# Side-chain swaps in a nanobody against a DUF6922 protein

The target is a DUF6922 domain-containing protein from Bacteroidota.

Target sequence: MDKRNISPKDFSPHLFWDVDAEKLDMLENKRIIIERVFTMGDLKDLKLLFLFYSKADIIQELKNAGSLDKKTLNFASFFFNLPKSDFKCYRKTQSNQAHWNY

Starting nanobody, numbered sequentially along the chain: QVQLVESGGGLVQAGGSLRLSCAVSGRIDSFDIVGWFRQAPGKEREFVAGIGRSGSNTYVADSAKGRFTISRDNAKNSVYLQMDSLKPEDTALYYCAAFDLDAFSGRSWSLGLEYWGQGTQVTVSS

The structures and effects on binding described here are a model's predictions, plausible guesses that have not been measured.

## The CDR3 and CDR2 loops

Q: What does G106D+S110G do to the starting design, the first template?

A: Binder Gly106 and Ser110, both in CDR3, have no lasting contact with the target. The pair is predicted to be harmless, without a gain, so the template stays. Asp106 remains out of contact and Gly110 only grazes target Lys47 and Leu51, which probably adds too little to matter.

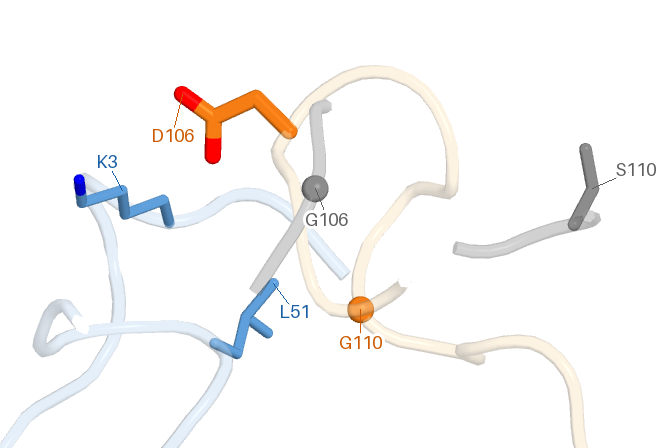
G106D+S110G with target Lys3 and Leu51; close-ups show old side chains in gray, new ones in orange and target residues in blue. Each close-up shows one of several predicted models, with close polar atoms joined by dashes; some don't hold up in repeat predictions, and the text doesn't count them.

Q: How does G50L+N57L fare in CDR2?

A: Binder Gly50 grazes target Phe78, while Asn57 rests on that ring and hydrogen-bonds to its backbone and to target Asn81. The variant is predicted to bind far worse, with no reliable placement on the target. Leucine cannot make asparagine's side-chain hydrogen bonds, and at position 50 it may crowd Phe78.

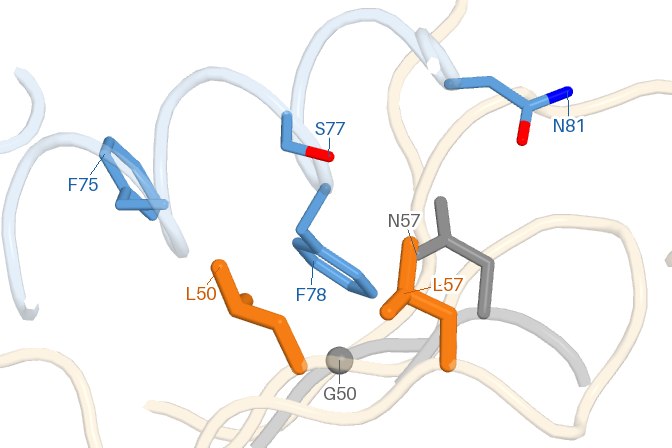
G50L+N57L with target Phe75, Ser77, Phe78 and Asn81.

Q: What about G50V+G52M?

A: Both of these CDR2 glycines lightly touch target Phe78. Computed binding goes down steeply, and the model cannot settle on a complex. Glycine has no side chain, so one or both positions may be leaving room that the target's ring needs.

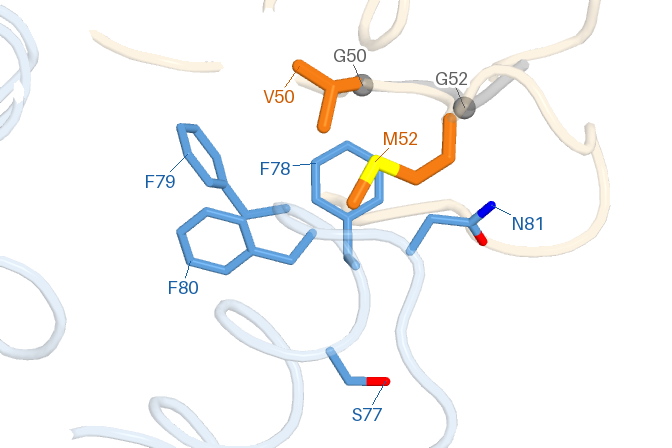
G50V+G52M with the target stretch from Ser77 to Asn81.

Q: What happens with G106D+G112L in CDR3?

A: Neither binder glycine holds a steady contact. This variant is predicted to bind better and becomes the template. Leu112 lies against target Leu46, Lys47 and Phe50, and binder Leu111 now meets target Leu51. Asp106 touches nothing consistently and brought no gain alongside S110G, so the likelier cause is the leucine covering a nonpolar patch of helix.

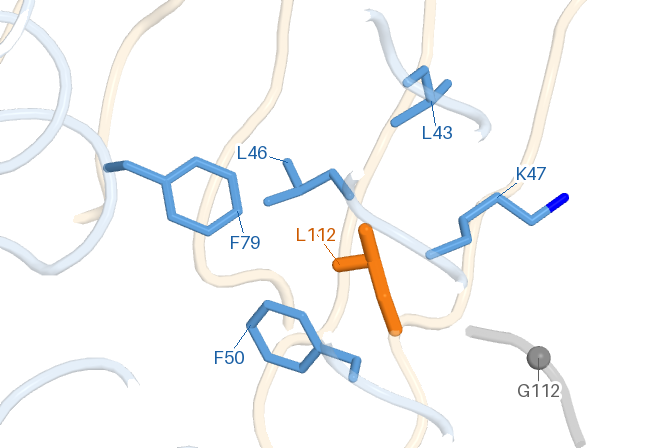
G112L with target Leu43, Leu46, Lys47, Phe50 and Phe79.

Q: How does G50M+I51V compare with the template?

A: Binder Gly50 and Ile51 each brush target Phe78. The predicted effect is strongly negative. Met50 presses on Phe78 and Val51 still brushes it, but binder Asn57 loses its hydrogen bond to the Phe78 backbone, and binder Leu111 leaves target Leu51. The added bulk may nudge the partners out of their close fit.

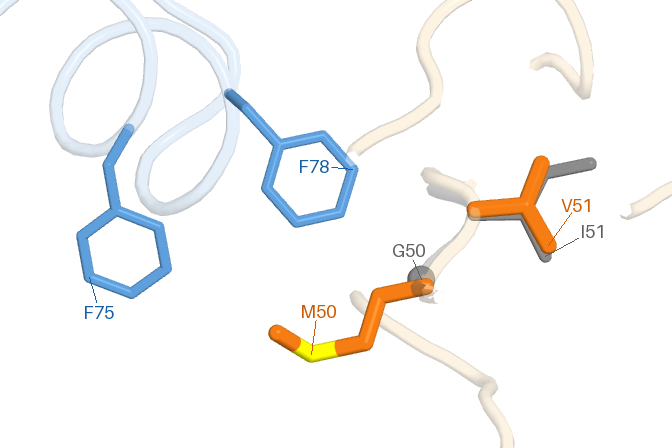
G50M+I51V with target Phe75 and Phe78.

## The target's aromatic face

Q: What is the effect of Y59H+L112F?

A: Binder Tyr59 in CDR2 covers target Asn74, Phe75 and Phe78, and Leu112 covers target Leu46, Lys47 and Phe50. The variant scores below the template. Both new rings keep those partners and Phe112 adds target Leu43, yet binder Leu111 comes off target Leu51. Histidine offers less nonpolar surface, and the stiffer phenylalanine may displace its neighbour; either could be responsible.

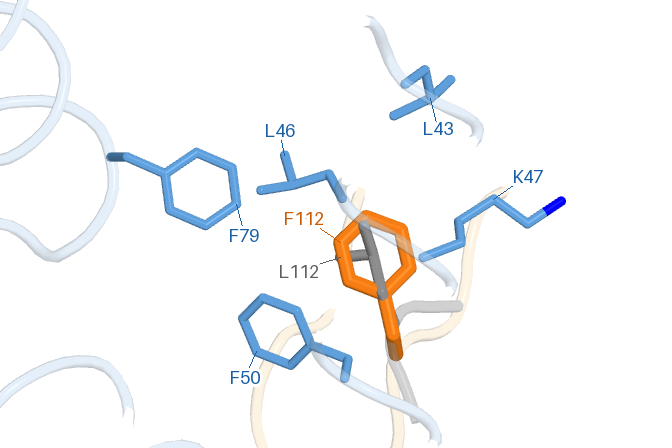
L112F with target Leu43, Leu46, Lys47, Phe50 and Phe79.

Q: What follows from I33L+L112D?

A: Binder Ile33 in CDR1 sits against target Phe78 and Phe79, and Leu112 against Leu46, Lys47 and Phe50. The pair is predicted to be very harmful. Leu33 keeps both rings, but Asp112 loses contact and the nanobody shifts. Binder Phe104 moves onto target Phe50, while binder Leu111 and Glu114 stop packing against target Leu51 and Lys47, respectively. A charged group probably suits this largely oily patch poorly, even beside a lysine.

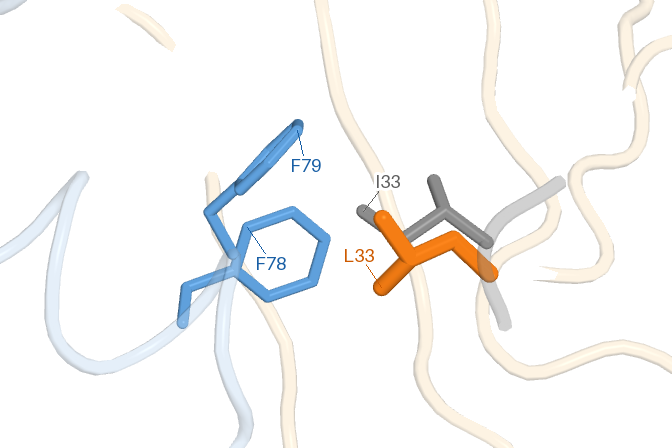
I33L with target Phe78 and Phe79.

Q: And I33W+F99Y?

A: Binder Ile33 contacts target Phe78 and Phe79, while Phe99 in CDR3 leans on target Leu43. Computed binding goes down. Trp33 retains both partners and the binder's framework Phe47 reaches Phe78, but Tyr99 only skims Leu43. The bulky tryptophan or the added hydroxyl may disturb an already snug fit.

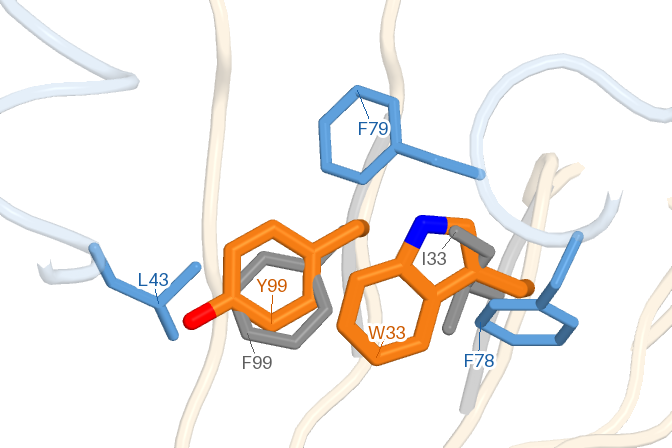
I33W+F99Y with target Leu43, Phe78 and Phe79.

Q: Where does Y59T+F99N land?

A: Binder Tyr59 lies over target Asn74, Phe75 and Phe78, and Phe99 over target Leu43. The variant scores far below the template, with no dependable binding geometry. Small polar side chains probably cannot replace the surface these rings bury, though the loss cannot be divided between the swaps.

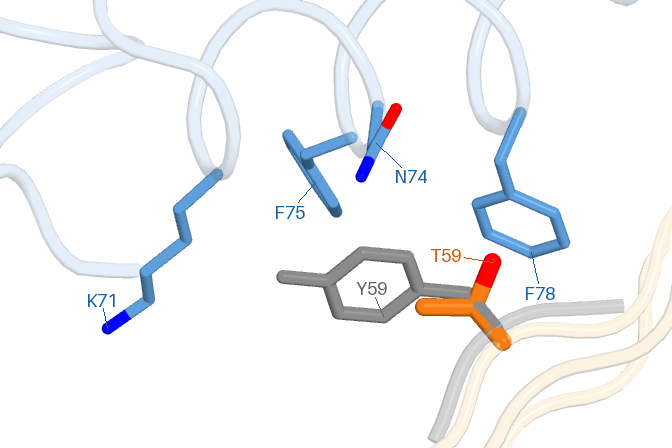
Y59T with target Lys71, Asn74, Phe75 and Phe78.

Q: What does S110M+L111Y do in CDR3?

A: In this template, binder Ser110 hydrogen-bonds to the backbone of target Phe50 and Lys55, and Leu111 rests on target Leu51. The variant is predicted to bind worse. Met110 touches Phe50 and Lys55 without those bonds, Tyr111 stays on Leu51, and binder Leu112 loses target Leu46. Two adjacent large side chains may unseat the loop.

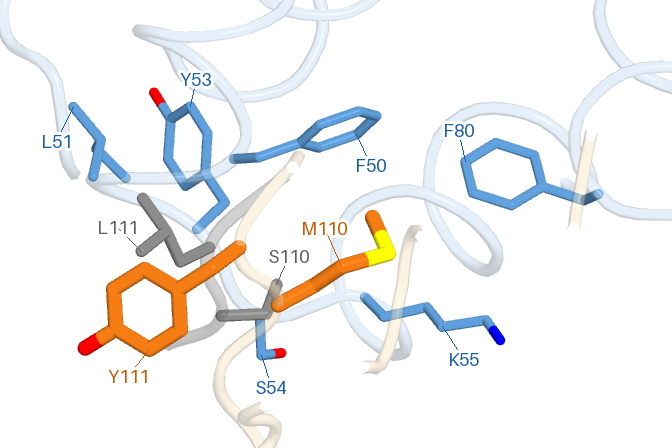
S110M+L111Y with target Phe50, Leu51, Tyr53, Ser54, Lys55 and Phe80.

Q: How does I33L+N57Y turn out?

A: Binder Ile33 meets target Phe78 and Phe79; Asn57 lies on Phe78 and hydrogen-bonds to its backbone and to target Asn81. The predicted effect is heavily negative, and no convincing complex forms. Tyrosine may be too bulky at position 57, but I33L has now appeared in two poor variants and could share the blame.

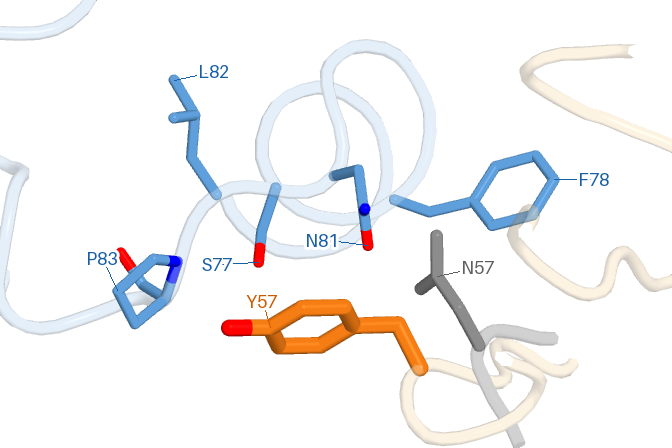
N57Y with target Ser77, Phe78, Asn81, Leu82 and Pro83.

Q: What comes of N57K+T58Y?

A: Binder Asn57 has the same contacts with target Phe78 and Asn81, and Thr58 only grazes Phe78. The variant scores level with the template, which is kept. Lys57 now hardly meets Phe78, while Tyr58 takes over target Asn74, Phe75 and Phe78 from binder Tyr59. Binder Ser54 picks up a hydrogen bond to Asn81. CDR2 seems to compensate by handing the same jobs to other residues.

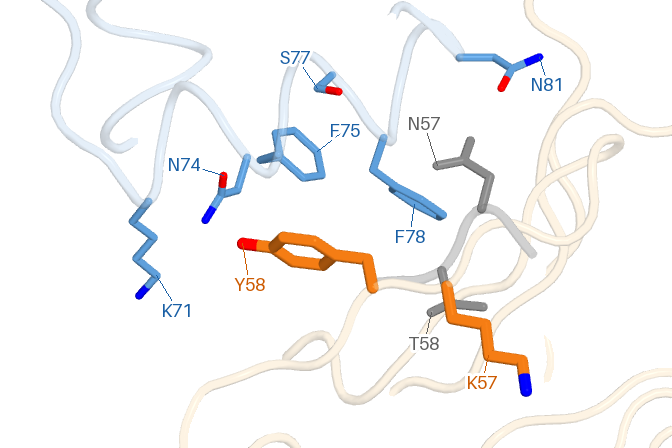
N57K+T58Y with target Lys71, Asn74, Phe75, Ser77, Phe78 and Asn81.

## CDR3 and its surroundings

Q: What is the result of S110Y+L111G?

A: Binder Ser110 bonds to the backbone of target Phe50 and Lys55, and Leu111 contacts target Leu51. Computed binding is essentially unchanged, and so is the template. Tyr110 reaches target Met1, Gly111 skims Phe50, and binder Leu101 gains Lys55. Glycine may let the loop accommodate one large neighbour, with new contacts offsetting the old.

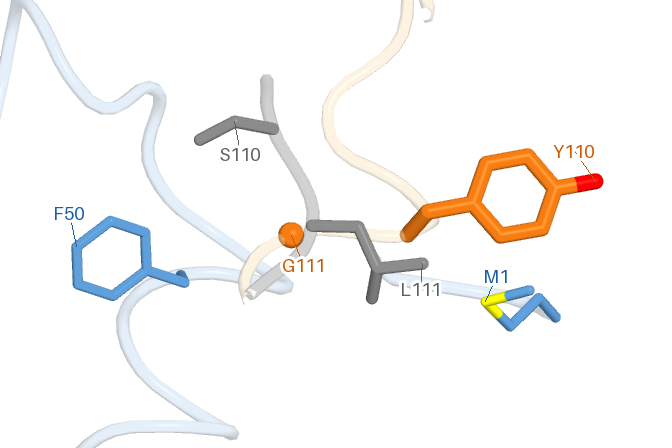
S110Y+L111G with target Met1 and Phe50.

Q: How about G50P+E114F?

A: Binder Gly50 grazes target Phe78, and Glu114 in CDR3 lies along target Lys47, forming a salt bridge. The variant is predicted to bind much worse, and its placement is uncertain. Phenylalanine cannot pair with the lysine's charge, and proline may strain CDR2. Every variant replacing Gly50 has fared badly, though each carried a second swap.

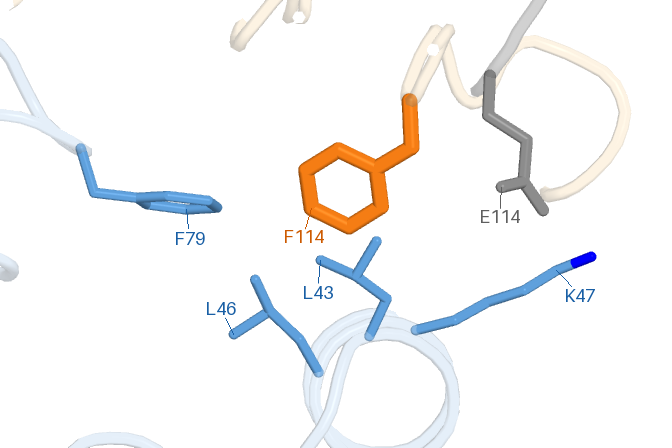
E114F with target Leu43, Leu46, Lys47 and Phe79.

Q: What does R107D+E114D change?

A: Binder Arg107 in CDR3 has no steady partner, while Glu114 packs and pairs with target Lys47. The predicted effect is positive, and this variant becomes the template. Asp114 keeps both interactions and Asp107 stays out of contact, so the contacts do not explain the gain. A more negative loop may suit a face bearing several lysines, or the shorter acid may hold the salt bridge with less flexibility.

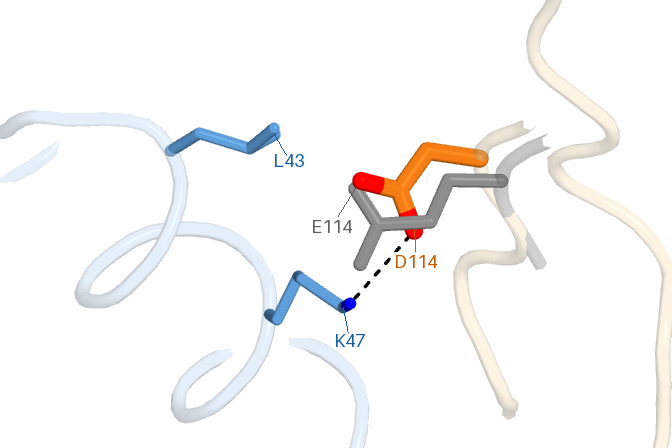
E114D with target Leu43 and Lys47.

Q: How does I33Y+L101Y perform?

A: Binder Ile33 touches target Phe78 and Phe79, and Leu101 in CDR3 nestles among target Phe50, Phe79 and Phe80. Computed binding goes down sharply, leaving no trustworthy pose. Both positions face the same cluster of rings, which probably lacks room for two tyrosines and their polar hydroxyls.

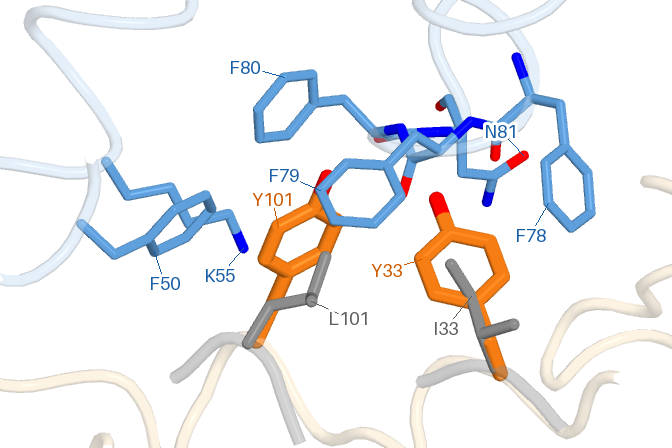
I33Y+L101Y with target Phe50, Lys55, Phe78, Phe79, Phe80 and Asn81.

Q: What happens with R53W+W109D?

A: Binder Arg53 in CDR2 makes no lasting contact, whereas Trp109 in CDR3 lies against target Lys3 and Leu51. The pair is predicted to be helpful and is carried forward as the template. Neither new residue holds a steady contact, and binder Asn57 loses its hydrogen bond to target Asn81, so the contacts offer no explanation. Removing a positive charge and adding a negative one may again favor the lysine-bearing face.

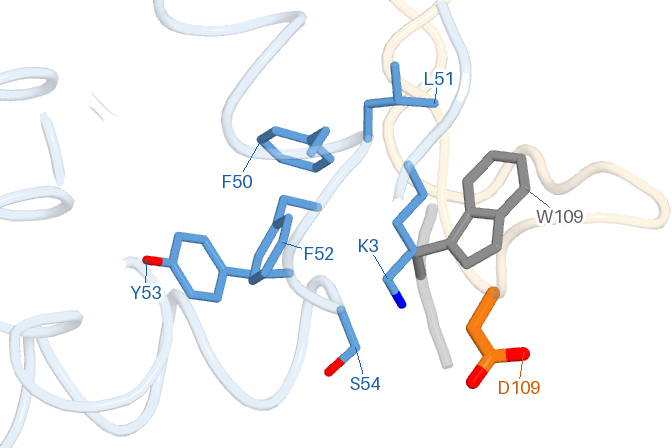
W109D with target Lys3 and the stretch from Phe50 to Ser54.

Q: What is the effect of L101V+L112T?

A: Binder Leu101 contacts target Phe50, Phe79 and Phe80, and Leu112 now spans target Leu46, Lys47, Phe50 and Phe79. The variant scores below the template. Val101 trades Phe50 for target Lys55, Thr112 loses contact, and the nanobody shifts, bringing binder Phe104 onto Leu46, Lys47 and Phe50. The shorter side chains seem to leave a gap that Phe104 only partly makes up for.

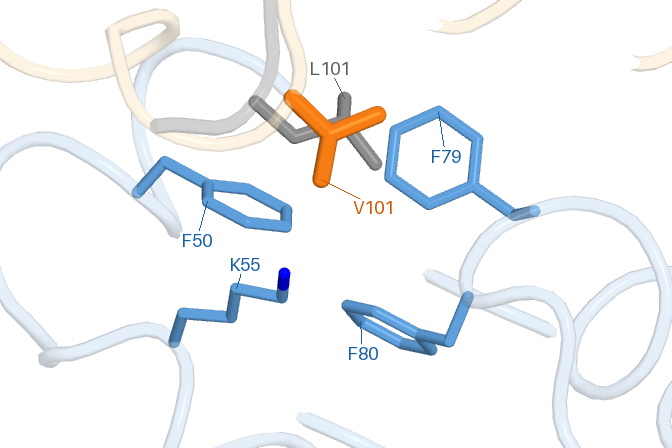
L101V with target Phe50, Lys55, Phe79 and Phe80.

## The whole interface

The best design carries R53W+G106D+R107D+W109D+G112L+E114D. It is predicted to bind far better than the start, with a confidently modelled interface.

Final sequence: QVQLVESGGGLVQAGGSLRLSCAVSGRIDSFDIVGWFRQAPGKEREFVAGIGWSGSNTYVADSAKGRFTISRDNAKNSVYLQMDSLKPEDTALYYCAAFDLDAFSDDSDSLLLDYWGQGTQVTVSS

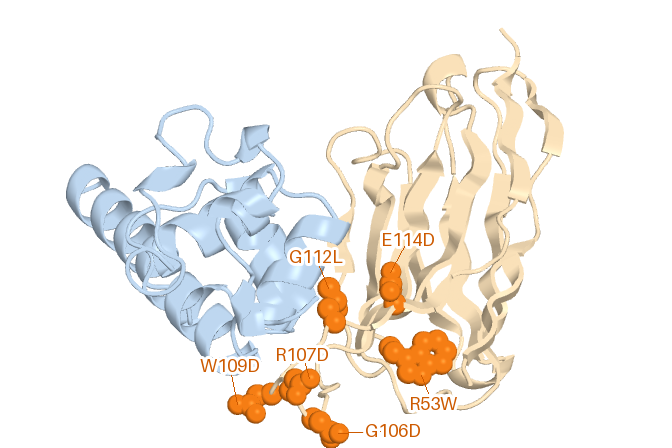
The final complex, with the target in pale blue, the binder in pale orange and side chains that differ from the start as orange spheres.

The predictions favor closely fitting nonpolar side chains over the target's helices. Binder Leu101 and Leu112 together cover target Leu46, Phe50, Phe79 and Phe80, and binder Ile33 meets Phe78 and Phe79. Medium-sized aliphatic residues suit these positions. Aromatic rings serve on either side: binder Tyr59 and Phe47 near target Phe75, and binder Phe99 and Trp116 on target Leu43.

Polar contacts border this core. Binder Asp62, Asp102 and Asp114 pair with target Lys71, Lys55 and Lys47, respectively, and extra negative charge in CDR3 accompanies each predicted gain. Binder Asn57, Ser108 and Ser110 hydrogen-bond to the target's backbone, although positions 57 and 110 can change when a neighbour changes suitably.

Since all swaps came in pairs, the cautions for single positions are inferences. The predictions favor keeping glycine at binder position 50, and possibly 52, beside target Phe78. They argue against large rings at 33 and 101, small polar residues at 59, 99 and 112, and giving up the acid at 114.